Student: The target is an NlpC/P60 domain-containing protein from Sphingomonadaceae, with this sequence: MSSAERAATVVAAARALVGVRFRLHGRSAATGLDCVGLAAVALERAGHGGAVPTRYGLRLSRTAPVEQWLREAGLWPVEDAGPGDLALVRPGPMQLHLMIVVPGGFVHAHAGLGRVVEMPGGSPWPVLGWWRPGEGPA

The starting design is a minibinder of 63 residues: NEGLRLVRRFFAGDFLNDEEFLEMVKAIAEDPEVKREAEKHLKEMEEEGQKDFVKEALEWLKR

Structure prediction before any mutation:
Amino acid sequence: MSSAERAATVVAAARALVGVRFRLHGRSAATGLDCVGLAAVALERAGHGGAVPTRYGLRLSRTAPVEQWLREAGLWPVEDAGPGDLALVRPGPMQLHLMIVVPGGFVHAHAGLGRVVEMPGGSPWPVLGWWRPGEGPA
Amino acid sequence: NEGLRLVRRFFAGDFLNDEEFLEMVKAIAEDPEVKREAEKHLKEMEEEGQKDFVKEALEWLKR
């Protein structure tokens, strides 16, 4: 599968999850997702497996634990965003968040709206890094 | 009580910007009702195994 085909598959999986109920620590589309759950389910449905951390959330300031999880899930840091990448962002202190890059915007789990949404435009939060599903560098 | 609202938003997964987060921390330090609410959520997070979060939260409260 080409890089472009992997990206398109991730985008399609993410967009299929728009409307799913938000649930903090949620890991199932049937009962609800948070941003970690959304990323894990979208990647799984796109054919990219990985362990979902059951003991860790994104309520922390340090990025190293989430970056390690992203590497273990088969994602690699990239310098420029592309469709199907994950954006790691910082909405505030002790708050990290993951969003899925799609053409024209992001898909992410929105606690305030209570569901997974597609948000047009650029990130409203500082982007700490872009992470691409794949086989790694090379 | 604005402090209670901020604590409840934060632990429900909503985002607090820098100013709201600091206001929440201040309210926890100054208002026993807000402190009790935050401690309830912190205990729940500890029971769920959120060790890094609990450690960092306690460091914030020491300031």
């Amino acid at each position: 599968m080409s890089s472009a085909e992997r990206a398109a598959t991730v985008v399609a999986a993410a967009r299929a999850l728009v409307g799913v109920r938000f649930r903090l620590h949620g890991r199932s589309a049937a009962t609800g997702l948070d941003c970690v759950g959304l990323a894990a389910v979208a990647l799984e449905r796109a054919g990219h497996g990985g362990a979902v951390p059951t003991r860790y959330g994104l309520r922390l300031s340090r990025t190293a634990p989430v970056e390690q999880w992203l590497r273990e899930a088969g994602l690699w840091p990239v310098e420029d965003a592309g469709p199907g990448d994950l954006a790691l962002v910082r909405p505030g202190p002790m708050q990290l968040h993951l969003m899925i890059v799609v053409p024209g915007g992001f898909v992410h789990a929105h606690a305030g709206l209570g569901r997974v949404v597609e948000m047009p435009g650029g990130s409203p939060w500082p982007v700490l890094g872009w992470w691409r599903p794949g086989e790694g560098p090379a | 009580n604005e402090g209670l609202r901020l604590v409840r938003r934060f632990f429900a997964g909503d985002f607090l910007n820098d100013e709201e987060f600091l206001e929440m921390v201040k309210a926890i330090a100054e208002d026993p009702e807000v402190k009790r609410e935050a401690e309830k959520h912190l205990k729940e997070m500890e029971e769920e195994g959120q060790k890094d979060f609990v450690k960092e939260a306690l460091e914030w409260l020491k300031r």

Where do they meet?

Tutor: The structures are models, and every verdict on binding is a prediction from a computed interface score, not a measurement. The site consists mostly of target loops. Binder F10, G13 and D14 make backbone hydrogen bonds to target R59, and binder L16 does so to target Q95. Binder F15 rests against target P91, H97 and W125. Binder F21, in helix 2, covers target P93 and M94, while helix 4 also meets M94.

Student: Trial 1 is G49->D, in helix 4, where the glycine only grazes target R55. How does it compare with the start?

Tutor: It is superior by the score and becomes the incumbent, the design that subsequent mutations build on. D49 merely brushes target L60 and M94, but contacts shift elsewhere. Binder E48 trades a hydrogen bond to target H25 for a salt bridge with R62, and binder F10 and F15 reach target M94 and H110, respectively. The benefit may come from this resettling.

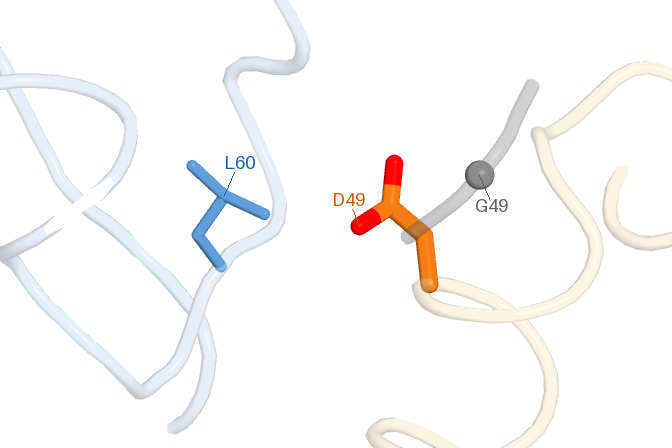
G49->D near target L60, with the old binder laid onto the new pose, the old residue in gray, the new in orange and the target in blue. Here and below, any dashes link polar atoms that lie close in one sampled model; the text goes by what most predictions agree on, which may be fewer bonds.

Student: Trial 2 is L16->H + F21->V + D52->V. Binder L16 bonds to target Q95, F21 touches target P93 and M94, and D52 pairs with target R62 while touching M94. What happens?

Tutor: The set is expected to hurt badly. H16 keeps the backbone bond, but V21 no longer reaches M94, and both binder salt bridges, from D52 and E48 to R62, disappear. Reduced packing and lost charge pairing may each contribute.

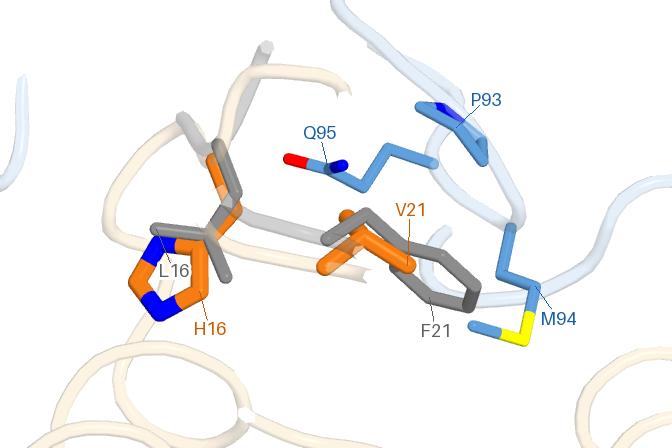
L16->H and F21->V beside target P93, M94 and Q95.

Student: What about trial 3, F21->L + E46->S + E48->L? Besides F21, it replaces a loop glutamate lying against target R55 and the glutamate paired with target R62.

Tutor: That design is far inferior by the score. L21 still touches target P93 and M94, but S46 and L48 make no lasting contact, and binder F15 loses target H110. Removing acids near target arginines is a plausible cost, though the leucine at 21 could matter too.

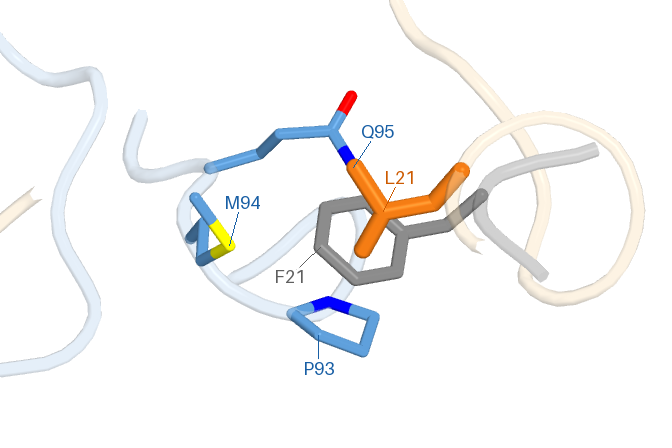
F21->L with target P93, M94 and Q95.

Student: Trial 4 is F10->L + F21->W + E48->V. The F10 ring, in helix 1, lies against target R59, M94 and Q95. How does this fare?

Tutor: By the score it is far inferior. L10 retains the backbone bond to R59 but packs only against Q95. V48 cannot form a salt bridge and hardly reaches target R62, while W21 keeps the old partners. The losses at binder 10 and 48 are likely suspects, but neither is isolated here.

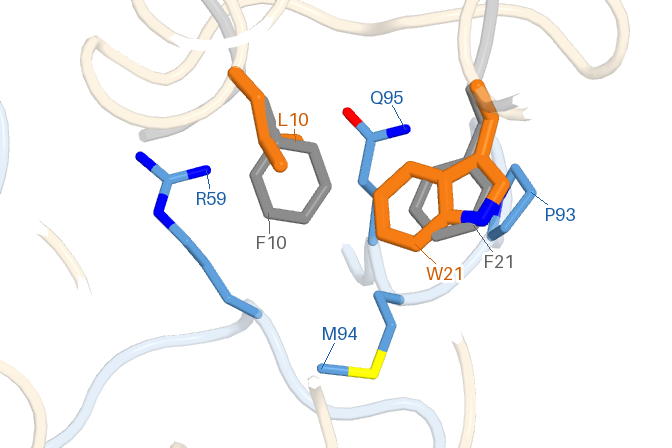
F10->L and F21->W among target R59, P93, M94 and Q95.

Student: Trial 5 is A12->P + D14->L + F15->L. Binder A12 skims target F22, L24 and A111, D14 bonds to the backbone of target G112, and F15 nestles among target P91, H97, H110 and W125. What is predicted?

Tutor: These mutations are expected to hurt a great deal. P12 gains packing with target L24, and L14 with F22 and A111, but the G112 bond goes and L15 keeps only P91. Leucine probably cannot fill the space of the flat ring, and proline may strain helix 1.

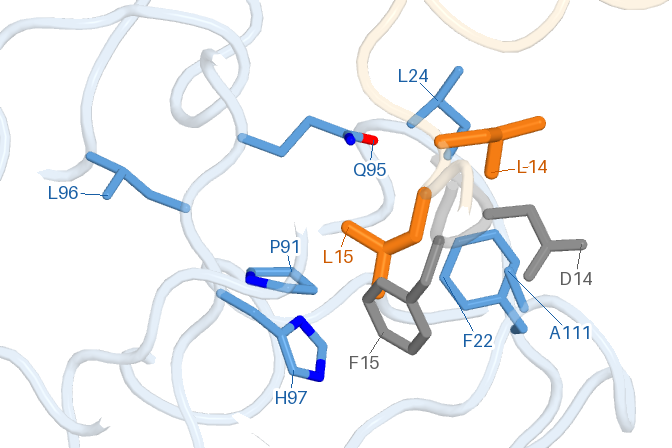
F15->L and D14->L with target F22, P91, H97 and A111.

Student: Trial 6, F15->H + F21->V, changes that same loop ring and the one over target P93 and M94. And the result?

Tutor: It is inferior by the score. H15 holds target P91, H97 and W125 but loses H110, and binder positions 21 and 52 both let go of M94. Both replacements are smaller, so they probably bury less nonpolar surface.

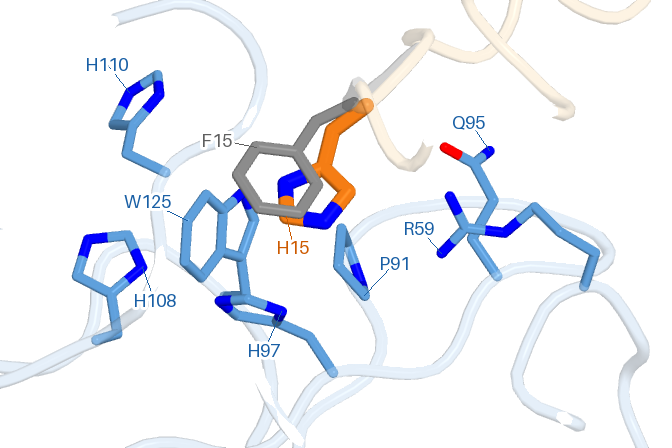
F15->H amid target P91, H97, H108, H110 and W125.

Student: Trial 7 is W60->Y alone, where the helix 4 tryptophan now leans on target P93. Does it matter?

Tutor: The two are about level by the score, so the incumbent keeps W60. Tyrosine touches P93 as well, which suggests that a smaller aromatic face is enough to cover the proline.

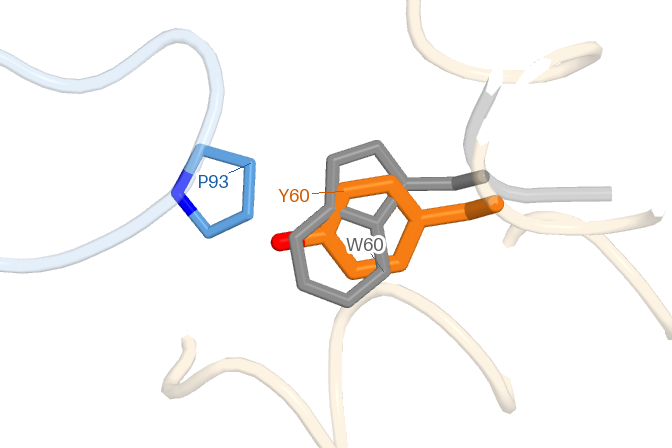
W60->Y next to target P93.

Student: Trial 8 is A12->Y + E30->K. A12, in helix 1, has just glancing contact with target F22, L24 and A111, and E30, in helix 2, has no regular partner. How does it do?

Tutor: The pair is expected to help, and both mutations enter the incumbent. Y12 settles against those same nonpolar residues, while K30 stays out of contact. Better coverage of that patch is a reasonable explanation, although the charge reversal may contribute.

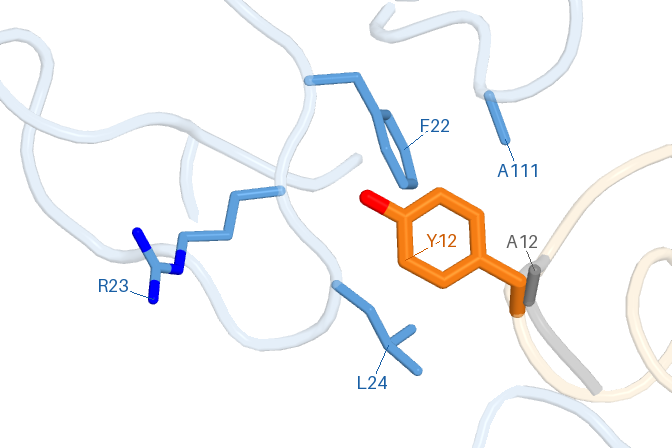
A12->Y by target F22, R23, L24 and A111.

Student: Trial 9 is G13->Q + K51->E + W60->Y. The loop glycine has a backbone bond to target R59, K51 has no stable contact, and W60 touches target P93. What follows?

Tutor: This design is superior by the score and takes over as incumbent. Q13 preserves the backbone bond and adds packing against target L24, L58 and R59. E51 has no partner, Y60 stays on P93, and binder D52 loses its salt bridge with target R62. Since W60->Y was neutral alone, the glutamine looks the likeliest cause, but E51 cannot be excluded.

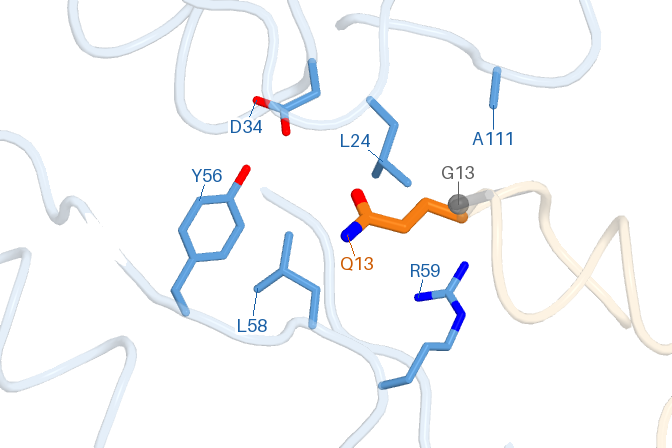
G13->Q with target L24, L58 and R59.

Student: Trial 10 is R5->E + Y12->A + E56->I. Binder R5 makes no lasting contact, Y12 now touches target F22 and L24, and E56 lies against target P93 and M94. Where does that land?

Tutor: Together they are expected to help, and all are carried forward. A12 returns to glancing contact, binder Q13 loses target L58, and I56 rests on M94. Isoleucine may suit methionine better than a charged glutamate does, and E5 might favor a site bearing arginines from a distance. The contacts alone do not explain the gain.

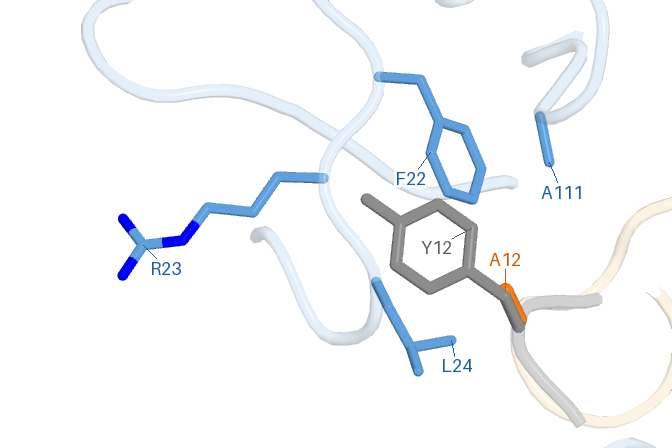
Y12->A near target F22, R23, L24 and A111.

Student: Trial 11 is D14->N + F21->Y + Y60->N. D14 hydrogen bonds to target R59 and G112, and both rings touch target P93. What is the verdict?

Tutor: Far inferior by the score. N14 only grazes target A111 and G112, and the backbone bonds from binder 10, 13 and 14 to R59 all vanish. Y21 stays on P93, but N60 leaves it. The binder loop seems to slip, though any of the mutations might be responsible.

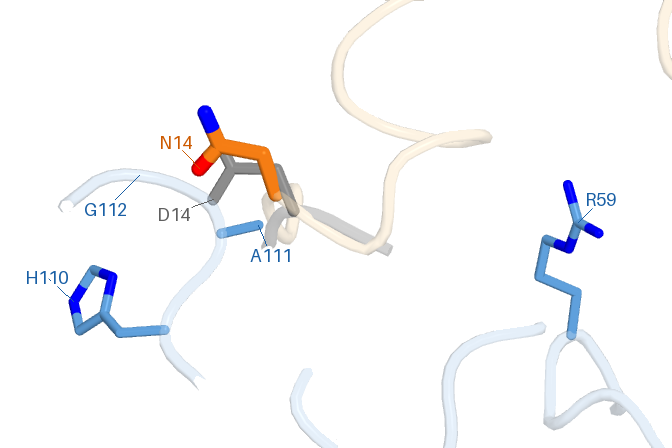
D14->N beside target R59, H110, A111 and G112.

Student: Trial 12 is E48->M. That glutamate both lies against target R62 and forms a salt bridge with it. What does methionine do?

Tutor: It is expected to hurt. M48 keeps the packing but cannot pair charges, and binder D52 comes off target M94. As a lone mutation, this is the cleanest evidence that the negative charge at 48 is useful.

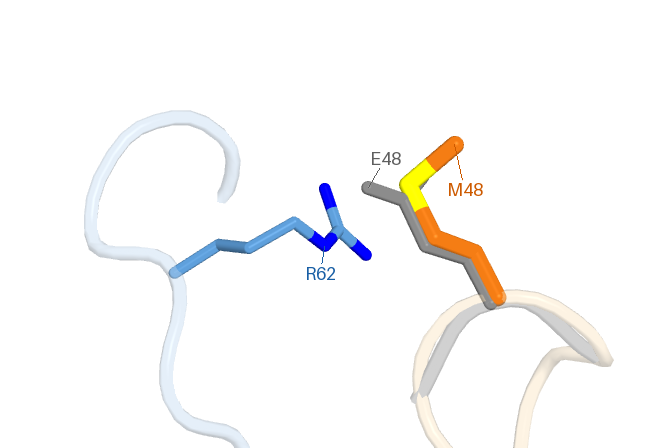
E48->M with target R62.

Student: Trial 13, F21->L + Y60->F, alters both rings resting on target P93. How does it compare?

Tutor: By the score it is far inferior to the incumbent. Both new residues touch P93, and L21 adds target M94. Other contacts appear at target L60, yet binder F10 and Q13 lose their backbone bonds to target R59. The binder may shift, gaining packing at the expense of those bonds.

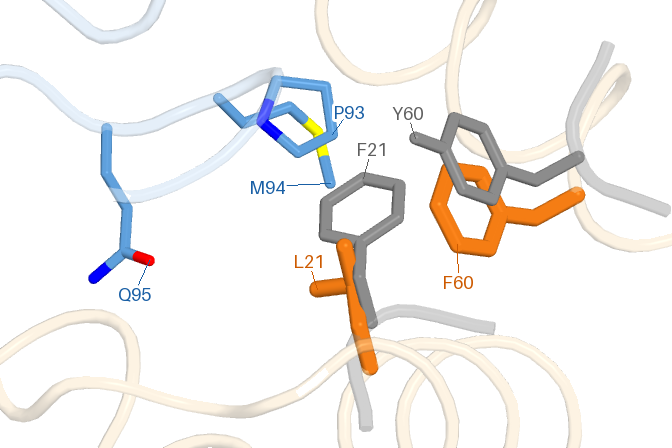
F21->L and Y60->F by target P93, M94 and Q95.

Student: Trial 14 is D14->N + E44->R + Y60->I. D14 bonds to target R59 and G112, E44 in helix 3 has no regular partner, and Y60 covers target P93. What comes of it?

Tutor: The combination is expected to hurt severely. N14 keeps the R59 bond and touches target A111, but loses the G112 bond. Binder F15 loses target H108, and neither R44 nor I60 holds a contact. Aspartate may be the better hydrogen bond acceptor here, and losing the ring at 60 may add to the cost.

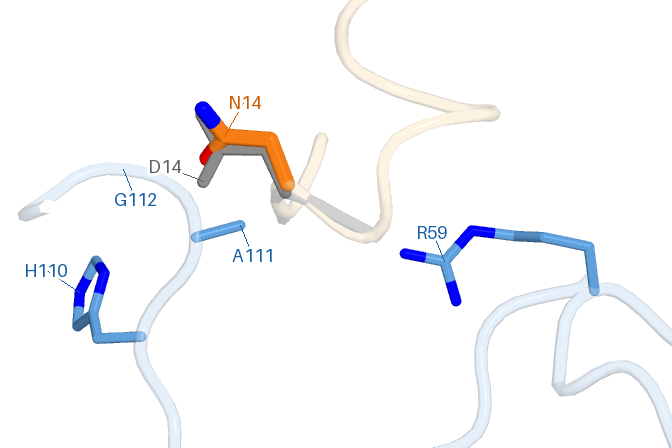
D14->N among target R59, H110, A111 and G112.

Student: Trial 15 is Y60->F by itself, again at target P93. What changes?

Tutor: It is roughly even by the score, and Y60 stays. Phenylalanine keeps the contact, so the hydroxyl appears dispensable. This points to F21->L, alone or in combination, as the problem in trial 13.

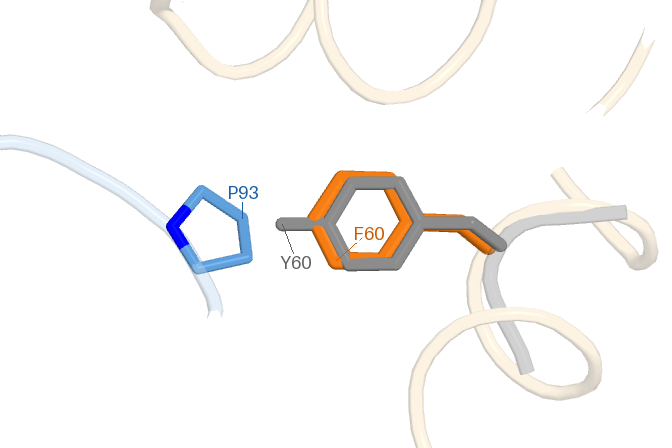
Y60->F beside target P93.

Student: Trial 16 is D18->F + E44->N + I56->L. Binder D18, in helix 2, brushes target P93, E44 has no partner, and I56 touches target M94. How does it turn out?

Tutor: It is far inferior by the score. F18 still hardly reaches P93, N44 remains free, and L56 stays on M94, though binder D52 loses M94. Such modest contact changes do not account for so large a drop.

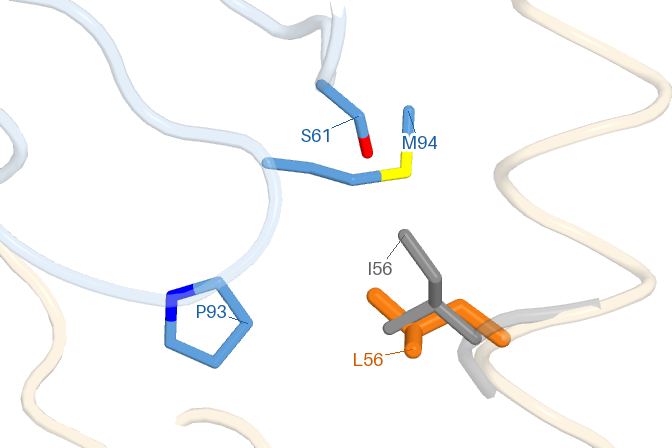
I56->L with target S61, P93 and M94.

Student: Which design is best overall?

Tutor: The incumbent from trial 10, which is far superior to the start by the score and has a confidently predicted interface. It carries R5->E + G13->Q + E30->K + G49->D + K51->E + E56->I + W60->Y.

Its sequence is: NEGLELVRRFFAQDFLNDEEFLEMVKAIAKDPEVKREAEKHLKEMEEEDQEDFVKIALEYLKR

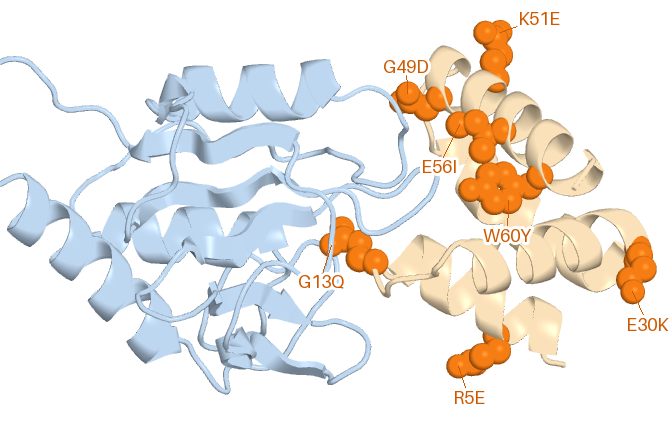
The final complex, with the target in pale blue, the binder in pale orange and side chains that differ from the start as orange spheres.

Student: What does this target want from a binder?

Tutor: The predictions favor backbone bonds from binder 10, 13 and 14 to target R59, and from binder 16 to target Q95. Around them, they favor binder F10 against target R59, M94 and Q95, Q13 reaching target L24, D14 bonding to target G112, and F15 among target P91, H97, H108, H110 and W125.

On helix 4, they favor acids at 48 and 49 paired with target R62, and binder D52, F53 and I56 around target M94. Target P93 is best served by binder F21 and an aromatic at 60, where tryptophan, tyrosine and phenylalanine perform similarly.

They argue against removing the charge at 48 or loosening the backbone bonds. Every design replacing F10, D14, F15 or F21, or lacking a ring at 60, is also inferior by the score, although those mutations always come with others, so their separate costs remain uncertain.